Substitutions in a minibinder against a Desulfovibrionaceae phosphoesterase

Target phosphoesterase: MKIAVISDTHLREPDKRLTEVFNKYLANADLLLHCGDLTTFSMWQFFCQHPNFHAALGNCDEWTLSDYLQPLESVNFHGLRIGIAHGWGSRSQVSLNVAQSFGPDFDLVCYGHTHIQDWSIVSGVQMLNPGSLTSPRDERPPCVAIVEVDEEQNMECSFVPVD

Starting minibinder: SKEMLRIFGSPEGKVIARPLYLIVRAMAEAIEAKGRNMTDADRDLLYDLDMLADDFEDVLESQ

Computed backbone of the complex, before any changes:
Amino acid sequence: MKIAVISDTHLREPDKRLTEVFNKYLANADLLLHCGDLTTFSMWQFFCQHPNFHAALGNCDEWTLSDYLQPLESVNFHGLRIGIAHGWGSRSQVSLNVAQSFGPDFDLVCYGHTHIQDWSIVSGVQMLNPGSLTSPRDERPPCVAIVEVDEEQNMECSFVPVD
Amino acid sequence: SKEMLRIFGSPEGKVIARPLYLIVRAMAEAIEAKGRNMTDADRDLLYDLDMLADDFEDVLESQ
Repeated sequence: MKIAVISDTHLREPDKRLTEVFNKYLANADLLLHCGDLTTFSMWQFFCQHPNFHAALGNCDEWTLSDYLQPLESVNFHGLRIGIAHGWGSRSQVSLNVAQSFGPDFDLVCYGHTHIQDWSIVSGVQMLNPGSLTSPRDERPPCVAIVEVDEEQNMECSFVPVD
Repeated sequence: SKEMLRIFGSPEGKVIARPLYLIVRAMAEAIEAKGRNMTDADRDLLYDLDMLADDFEDVLESQ
């Protein structure tokens, strides 16, 4: 089972590059998660073509997206309880703020906002930030995060560079 | 960013960078507080302010 996680796309309309990334890396994931800052209704509609798409509302998202998305979202997938939030606060506090909003009863918590990749334990919670698909920080390439889940619910995360 | 570190990275530069960072954060928070009244121009500015705040954090956390 595969979970694809992306964040911080910051596009007003889907473009050719995003369409190629979707078809190559996202379309065949069993679950697609977006951690916020899409930022438009058009972008939301684009991702909704995935049959199992979930997202959290980011701080730069168009207000109309609040009709469809919440700041804190949860999904049950393959026996895992997964939290999704964009994040807030100073960069050094974002992961802590998000981890504390969900708590250790969550198996995985996905977040964004910082544009910096993260796969770490914070307050007993496994955290994942895919970075930005369009504007990563700290010289990292743009990536999709892929979480592979086995039948025993073990998770392995990889950051797959996209062109 | 490397340019921000060049301009503000010294101990003297950080004395100036800290209040600028706080102003940028306050501006971003004020825009976020608009909620449903946020315009497209507000969203573009918020994105830039978030990136600038992160640049200042890089400066202030550098040695």

All structures and binding outcomes below were computed, not measured.

Variant 1. M51D/D54F changed the binder's third helix, where Met51 had grazed target His115 and Arg137, and Asp54 had contacted Arg137 and made a backbone hydrogen bond with Arg91. In this binder, the pair was predicted to boost binding and became the baseline. Asp51 formed a salt bridge and a backbone hydrogen bond with target Arg137, while Phe54 packed against Arg91, His113, Thr114 and Arg137. The broad aromatic contact may have helped, although neither substitution was isolated.

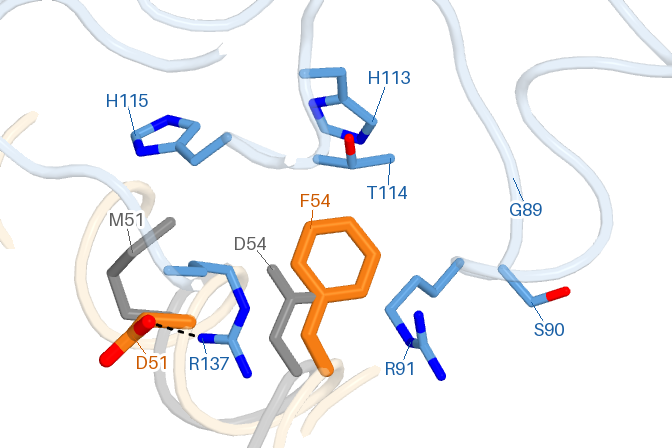
M51D/D54F near target Arg91, His113, Thr114 and Arg137, with old side chains gray, new ones orange and target residues blue. These views use one predicted model apiece and draw its polar contacts as dashes; the description keeps to bonds found in a majority of the models.

Variant 2. L46F/Y47R/D58Y replaced Leu46, which lay against target Asn59 and Cys60; Tyr47, which contacted His10 and hydrogen-bonded to Ser135; and Asp58, which paired with Arg91 and Arg137. The baseline remained by far the better predicted binder. The variant could not be placed reliably, but crowding at position 46 or lost charge pairing at 58 may have contributed.

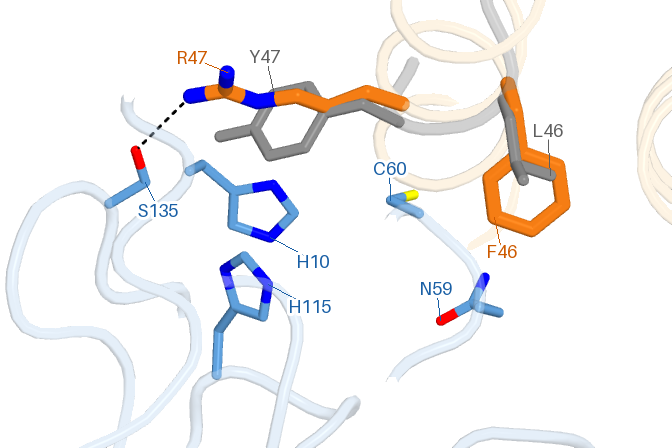
L46F and Y47R near target His10, Asn59, Cys60 and Ser135.

Variant 3. R43N/L46I altered third-helix residues resting on a target loop, Arg43 against Cys60 and Glu62, and Leu46 against Asn59 and Cys60. In a word, the prediction was worse. Ile46 retained only Cys60 and Asn43 merely brushed the loop, suggesting that shorter or differently branched side chains covered it less well.

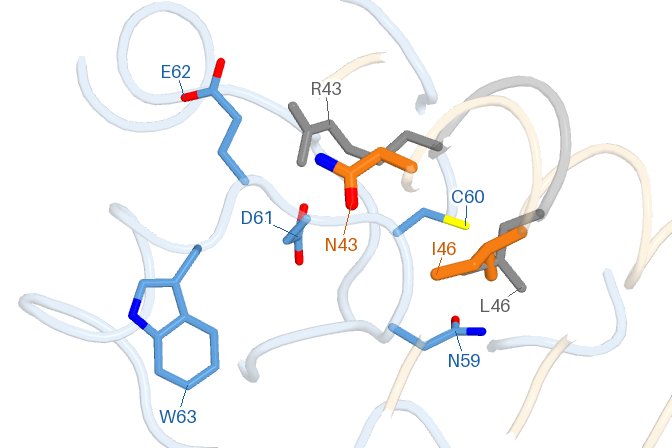
R43N/L46I beside target Asn59, Cys60, Asp61 and Glu62.

Variant 4. R43L/F54R/D58M removed the contacts of Arg43 with target Cys60 and Glu62, the ring of Phe54, and the salt bridges of Asp58. These substitutions were predicted to reduce binding sharply. No dependable pose emerged. Adding a positive charge near target Arg91 and Arg137 while removing a negative one plausibly caused repulsion.

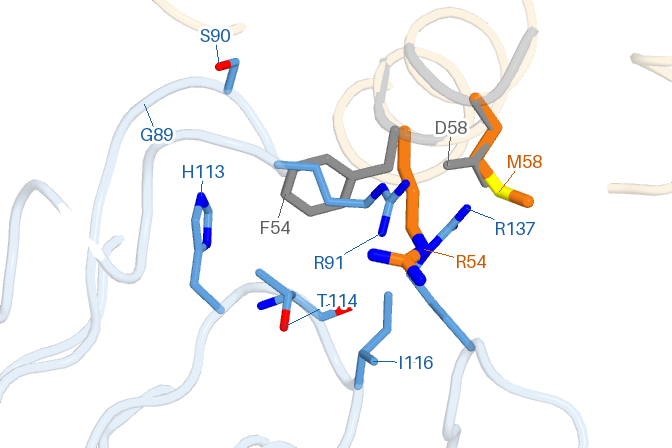
F54R and D58M, overlaid on the earlier pose, near target Arg91, His113 and Arg137.

Variant 5. Y47V/D51M replaced Tyr47, which met target His10 and Ser135, and Asp51, which paired with Arg137. The variant was predicted to outperform the baseline and replaced it. Val47 kept the His10 contact, the restored Met51 packed against target His115 and Arg137, and Phe54 gained a backbone hydrogen bond with Arg137. Nonpolar packing apparently outweighed the polar bonds given up.

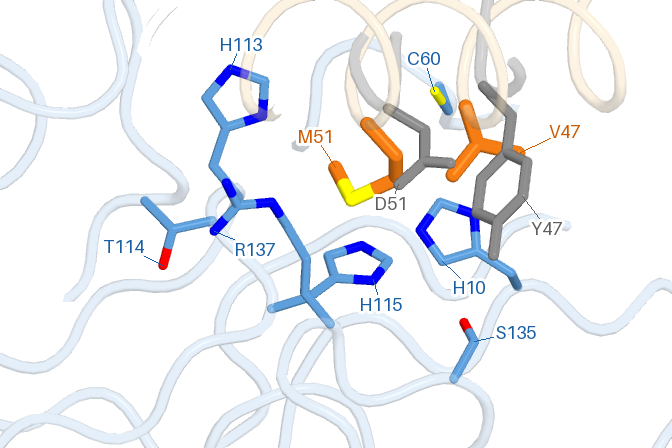
Y47V/D51M near target His10, His115, Ser135 and Arg137.

Variant 6. E32K/V47P changed Glu32, a second-helix residue hydrogen-bonded to target Asn59, and Val47, which lay against His10. The predicted result was worse. Lys32 scarcely reached target Asn59, while Pro47 contacted His10 and Cys60. The lost hydrogen bond or the tendency of proline to distort helices could have been responsible.

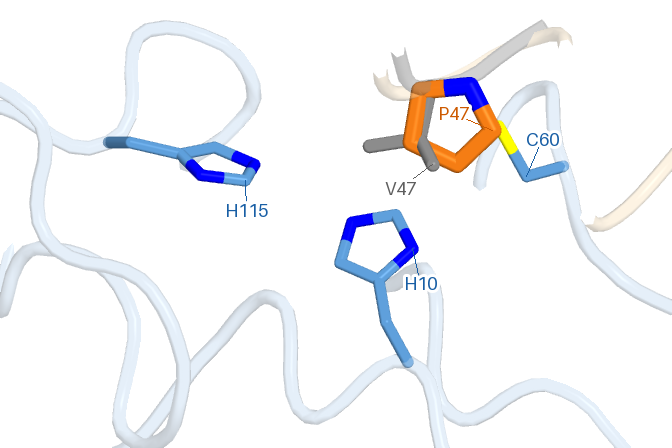
V47P near target His10, Cys60 and His115.

Variant 7. E57Q/E61V altered the end of the third helix, where Glu57 touched target Ser90 and hydrogen-bonded to the Arg91 backbone, and Glu61 hydrogen-bonded to Ser92. In this binder, the pair greatly reduced predicted binding. The pose was uncertain, but negative charge near target Arg91 may have mattered, and valine could not supply a side-chain hydrogen bond.

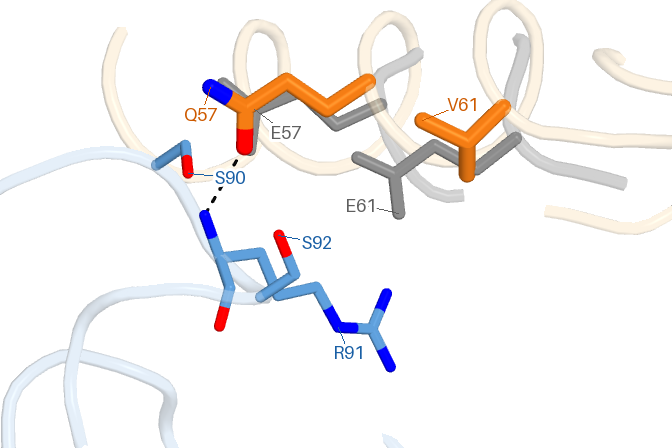
E57Q/E61V beside target Ser90, Arg91 and Ser92.

Variant 8. K2R/Y21T/A41E changed one residue in each helix. Lys2 and Tyr21 had no persistent target contacts, and Ala41 only skimmed target Arg12. The variant surpassed the baseline in predicted binding and was carried forward. Arg2 formed a salt bridge with target Glu139, Thr21 made no lasting contact, and Glu41 stayed marginal. Binder Asp50 gained packing on target His113, and Phe54 on Val94, although the Asp40 salt bridge to target Arg12 and the Phe54 backbone hydrogen bond disappeared. The gain could not be assigned to one substitution.

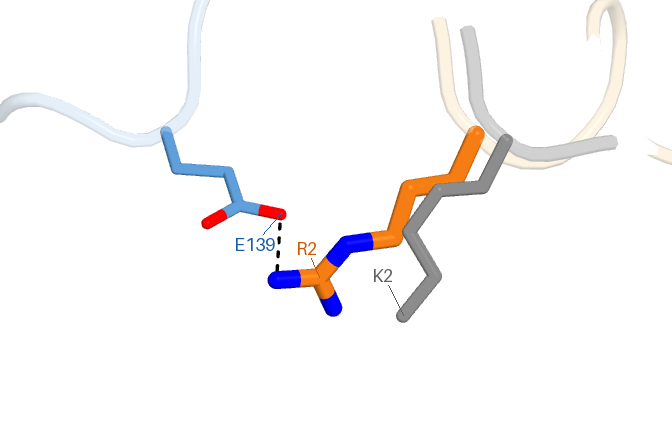
K2R beside target Glu139.

Variant 9. E32K/D40E replaced Glu32, the partner of target Asn59, and Asp40, which rested on Arg12 near the like-charged Glu62. The prediction was for weaker binding. Glu40 gained a salt bridge with target Arg12 but stayed near Glu62, Lys32 lost the Asn59 hydrogen bond, and Phe54 lost contact with Arg137. Both variants containing E32K had declined, implicating it without isolating it.

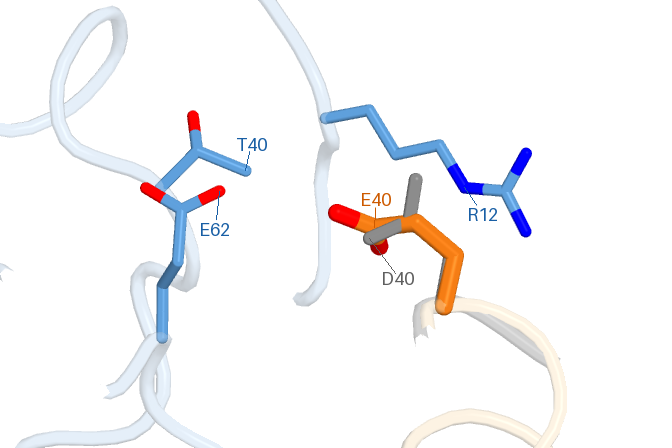
D40E near target Arg12 and Glu62.

Variant 10. F54I/D58E changed Phe54, which spanned target Arg91, Val94, His113, Thr114 and Arg137, and Asp58, which bridged both arginines. The pair reduced predicted binding. Ile54 reached only target Arg91, while Glu58 lost the salt bridges and approached the like-charged Asp138. Binder Glu61 picked up a salt bridge to target Arg91, but this apparently did not offset the poorer packing and charge placement.

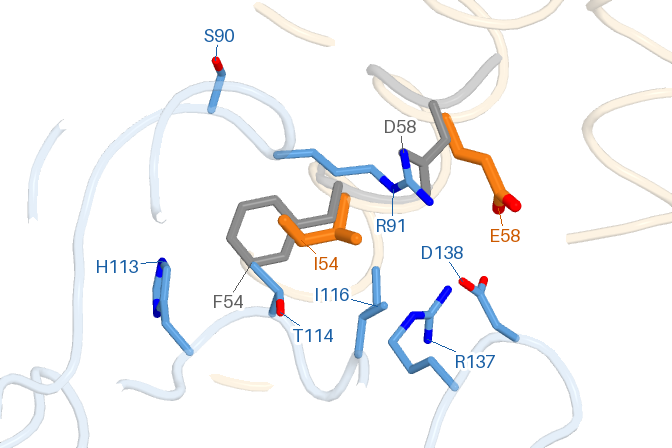
F54I/D58E near target Arg91, His113, Arg137 and Asp138.

Variant 11. F54Y/D55W/E57Y affected the Phe54 packing site, the salt bridge from Asp55 to target Arg137, and the contacts of Glu57 with Ser90 and Arg91. The baseline was predicted to bind far better. The variant had no reliable placement; added bulk and the loss of acids facing the target arginines were both possible causes.

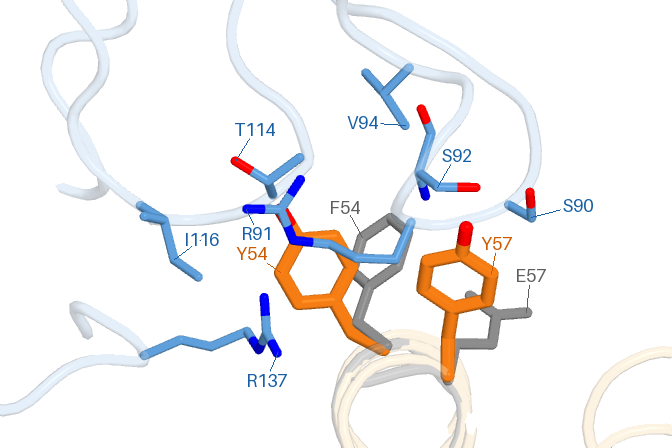
F54Y and E57Y, overlaid on the earlier pose, near target Ser90, Arg91, Val94 and Thr114.

Variant 12. R25G/V47S replaced second-helix Arg25, which lightly touched target Gly89, Ser90 and Arg91, and Val47, which packed on His10. The computed outcome was worse. Gly25 made no stable contact, Ser47 only grazed target His10 and Cys60, and the contacts of Phe54 with target Val94 and Glu61 with target Ser92 vanished. Reduced nonpolar packing or a helix loosened by glycine may have explained the decline.

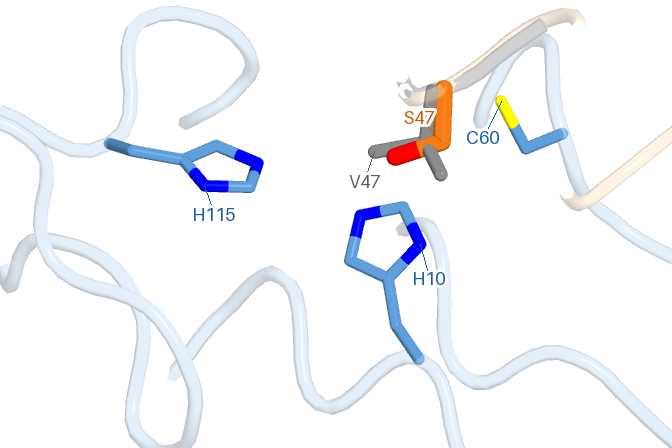
V47S near target His10, Cys60 and His115.

Variant 13. R2F/D55E changed Arg2 and Asp55, which formed salt bridges with target Glu139 and Arg137, respectively. Predicted binding was essentially unaltered, and the baseline was kept. Phe2 lost contact with the target, whereas Glu55 preserved its salt bridge and Asp40 regained one with target Arg12. Position 55 appeared to tolerate either acid.

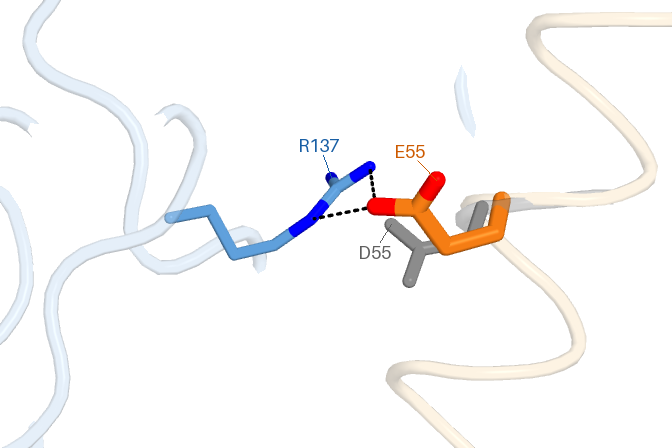
D55E beside target Arg137.

Variant 14. R2M/F54Y replaced Arg2, paired with target Glu139, and Phe54, seated among Arg91, Val94, His113, Thr114 and Arg137. The variant fell far below the baseline in predicted binding. Met2 made no lasting contact, and Tyr54 hydrogen-bonded to target His113 but lost Arg137. Since Arg2 had been replaceable in variant 13, the tyrosine hydroxyl was the likelier cause, although the contacts did not explain so large a drop.

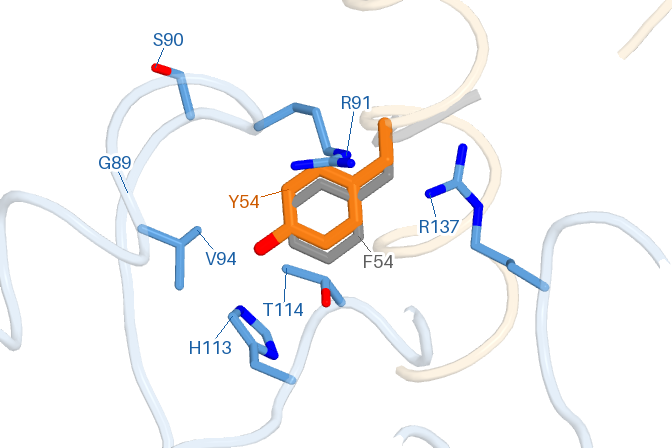
F54Y among target Arg91, Val94, His113, Thr114 and Arg137.

Variant 15. R2F/R36K changed Arg2, the partner of target Glu139, and the loop residue Arg36, which lay against target Trp63. In a word, the prediction was neutral, and the baseline stood. Lys36 kept the target Trp63 contact, as suited another long cationic side chain. Phe2 again made no stable contact, suggesting that the salt bridge to target Glu139 was dispensable.

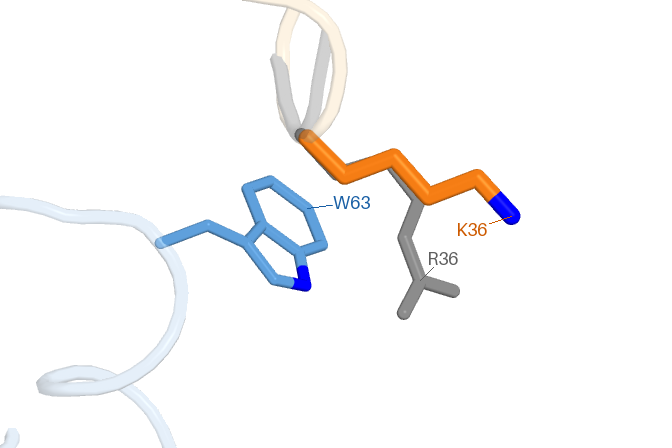
R36K beside target Trp63.

Variant 16. M51D/L52I replaced Met51, which packed on target His115 and Arg137, and Leu52, which had no persistent target contact. The pair was predicted to reduce binding. Asp51 recovered its salt bridge and backbone hydrogen bond with target Arg137, Ile52 stayed off the interface, and Asp50 lost packing on target His113. Together with variant 5, this suggested that methionine suited the site better and that the gain in variant 1 had more likely come from Phe54.

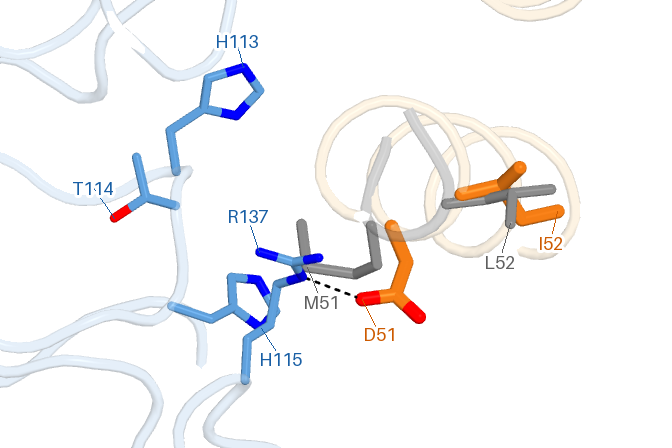
M51D/L52I, with target His113, Thr114, His115 and Arg137 drawn.

The best design was variant 8, which carried K2R/Y21T/A41E/Y47V/D54F and was predicted, with a confidently modelled interface, to bind far better than the starting design.

Final minibinder: SREMLRIFGSPEGKVIARPLTLIVRAMAEAIEAKGRNMTDEDRDLLVDLDMLAFDFEDVLESQ

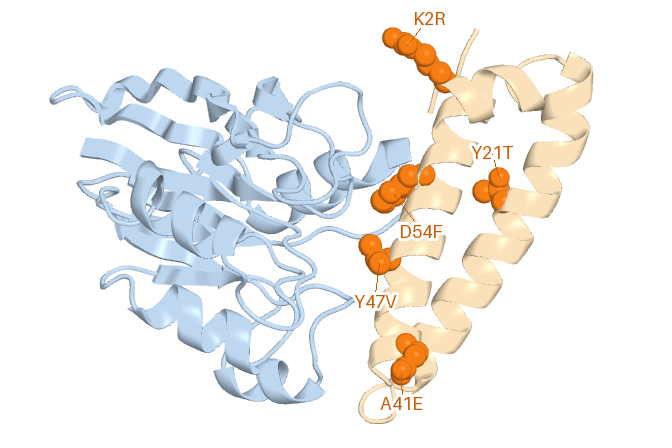
The final complex, with the target pale blue, the binder pale orange and side chains differing from the start as orange spheres.

Overall, the predictions favored a third helix with nonpolar packing bordered by acids, although every substitution was tested in combination. They favored binder Phe54 among target Arg91, Val94, His113, Thr114 and Arg137, Met51 against His115 and Arg137, the compact Val47 against His10, and Leu46 and the long Arg43 along the Cys60 loop. Acids at binder positions 55, 57, 58 and 61 suited the region around target Arg91 and Arg137, with Asp apparently preferred at 58, and Glu32 suited target Asn59. Binder Asp44 paired with target Arg12 and Asp50 with Asn59, but neither was varied. Position 36 accepted Arg or Lys, and position 2 seemed permissive. The predictions argued against Tyr, Ile or Arg at 54, Pro, Ser or Arg at 47, Lys at 32, and removing the acids that faced the target arginines at the end of the helix.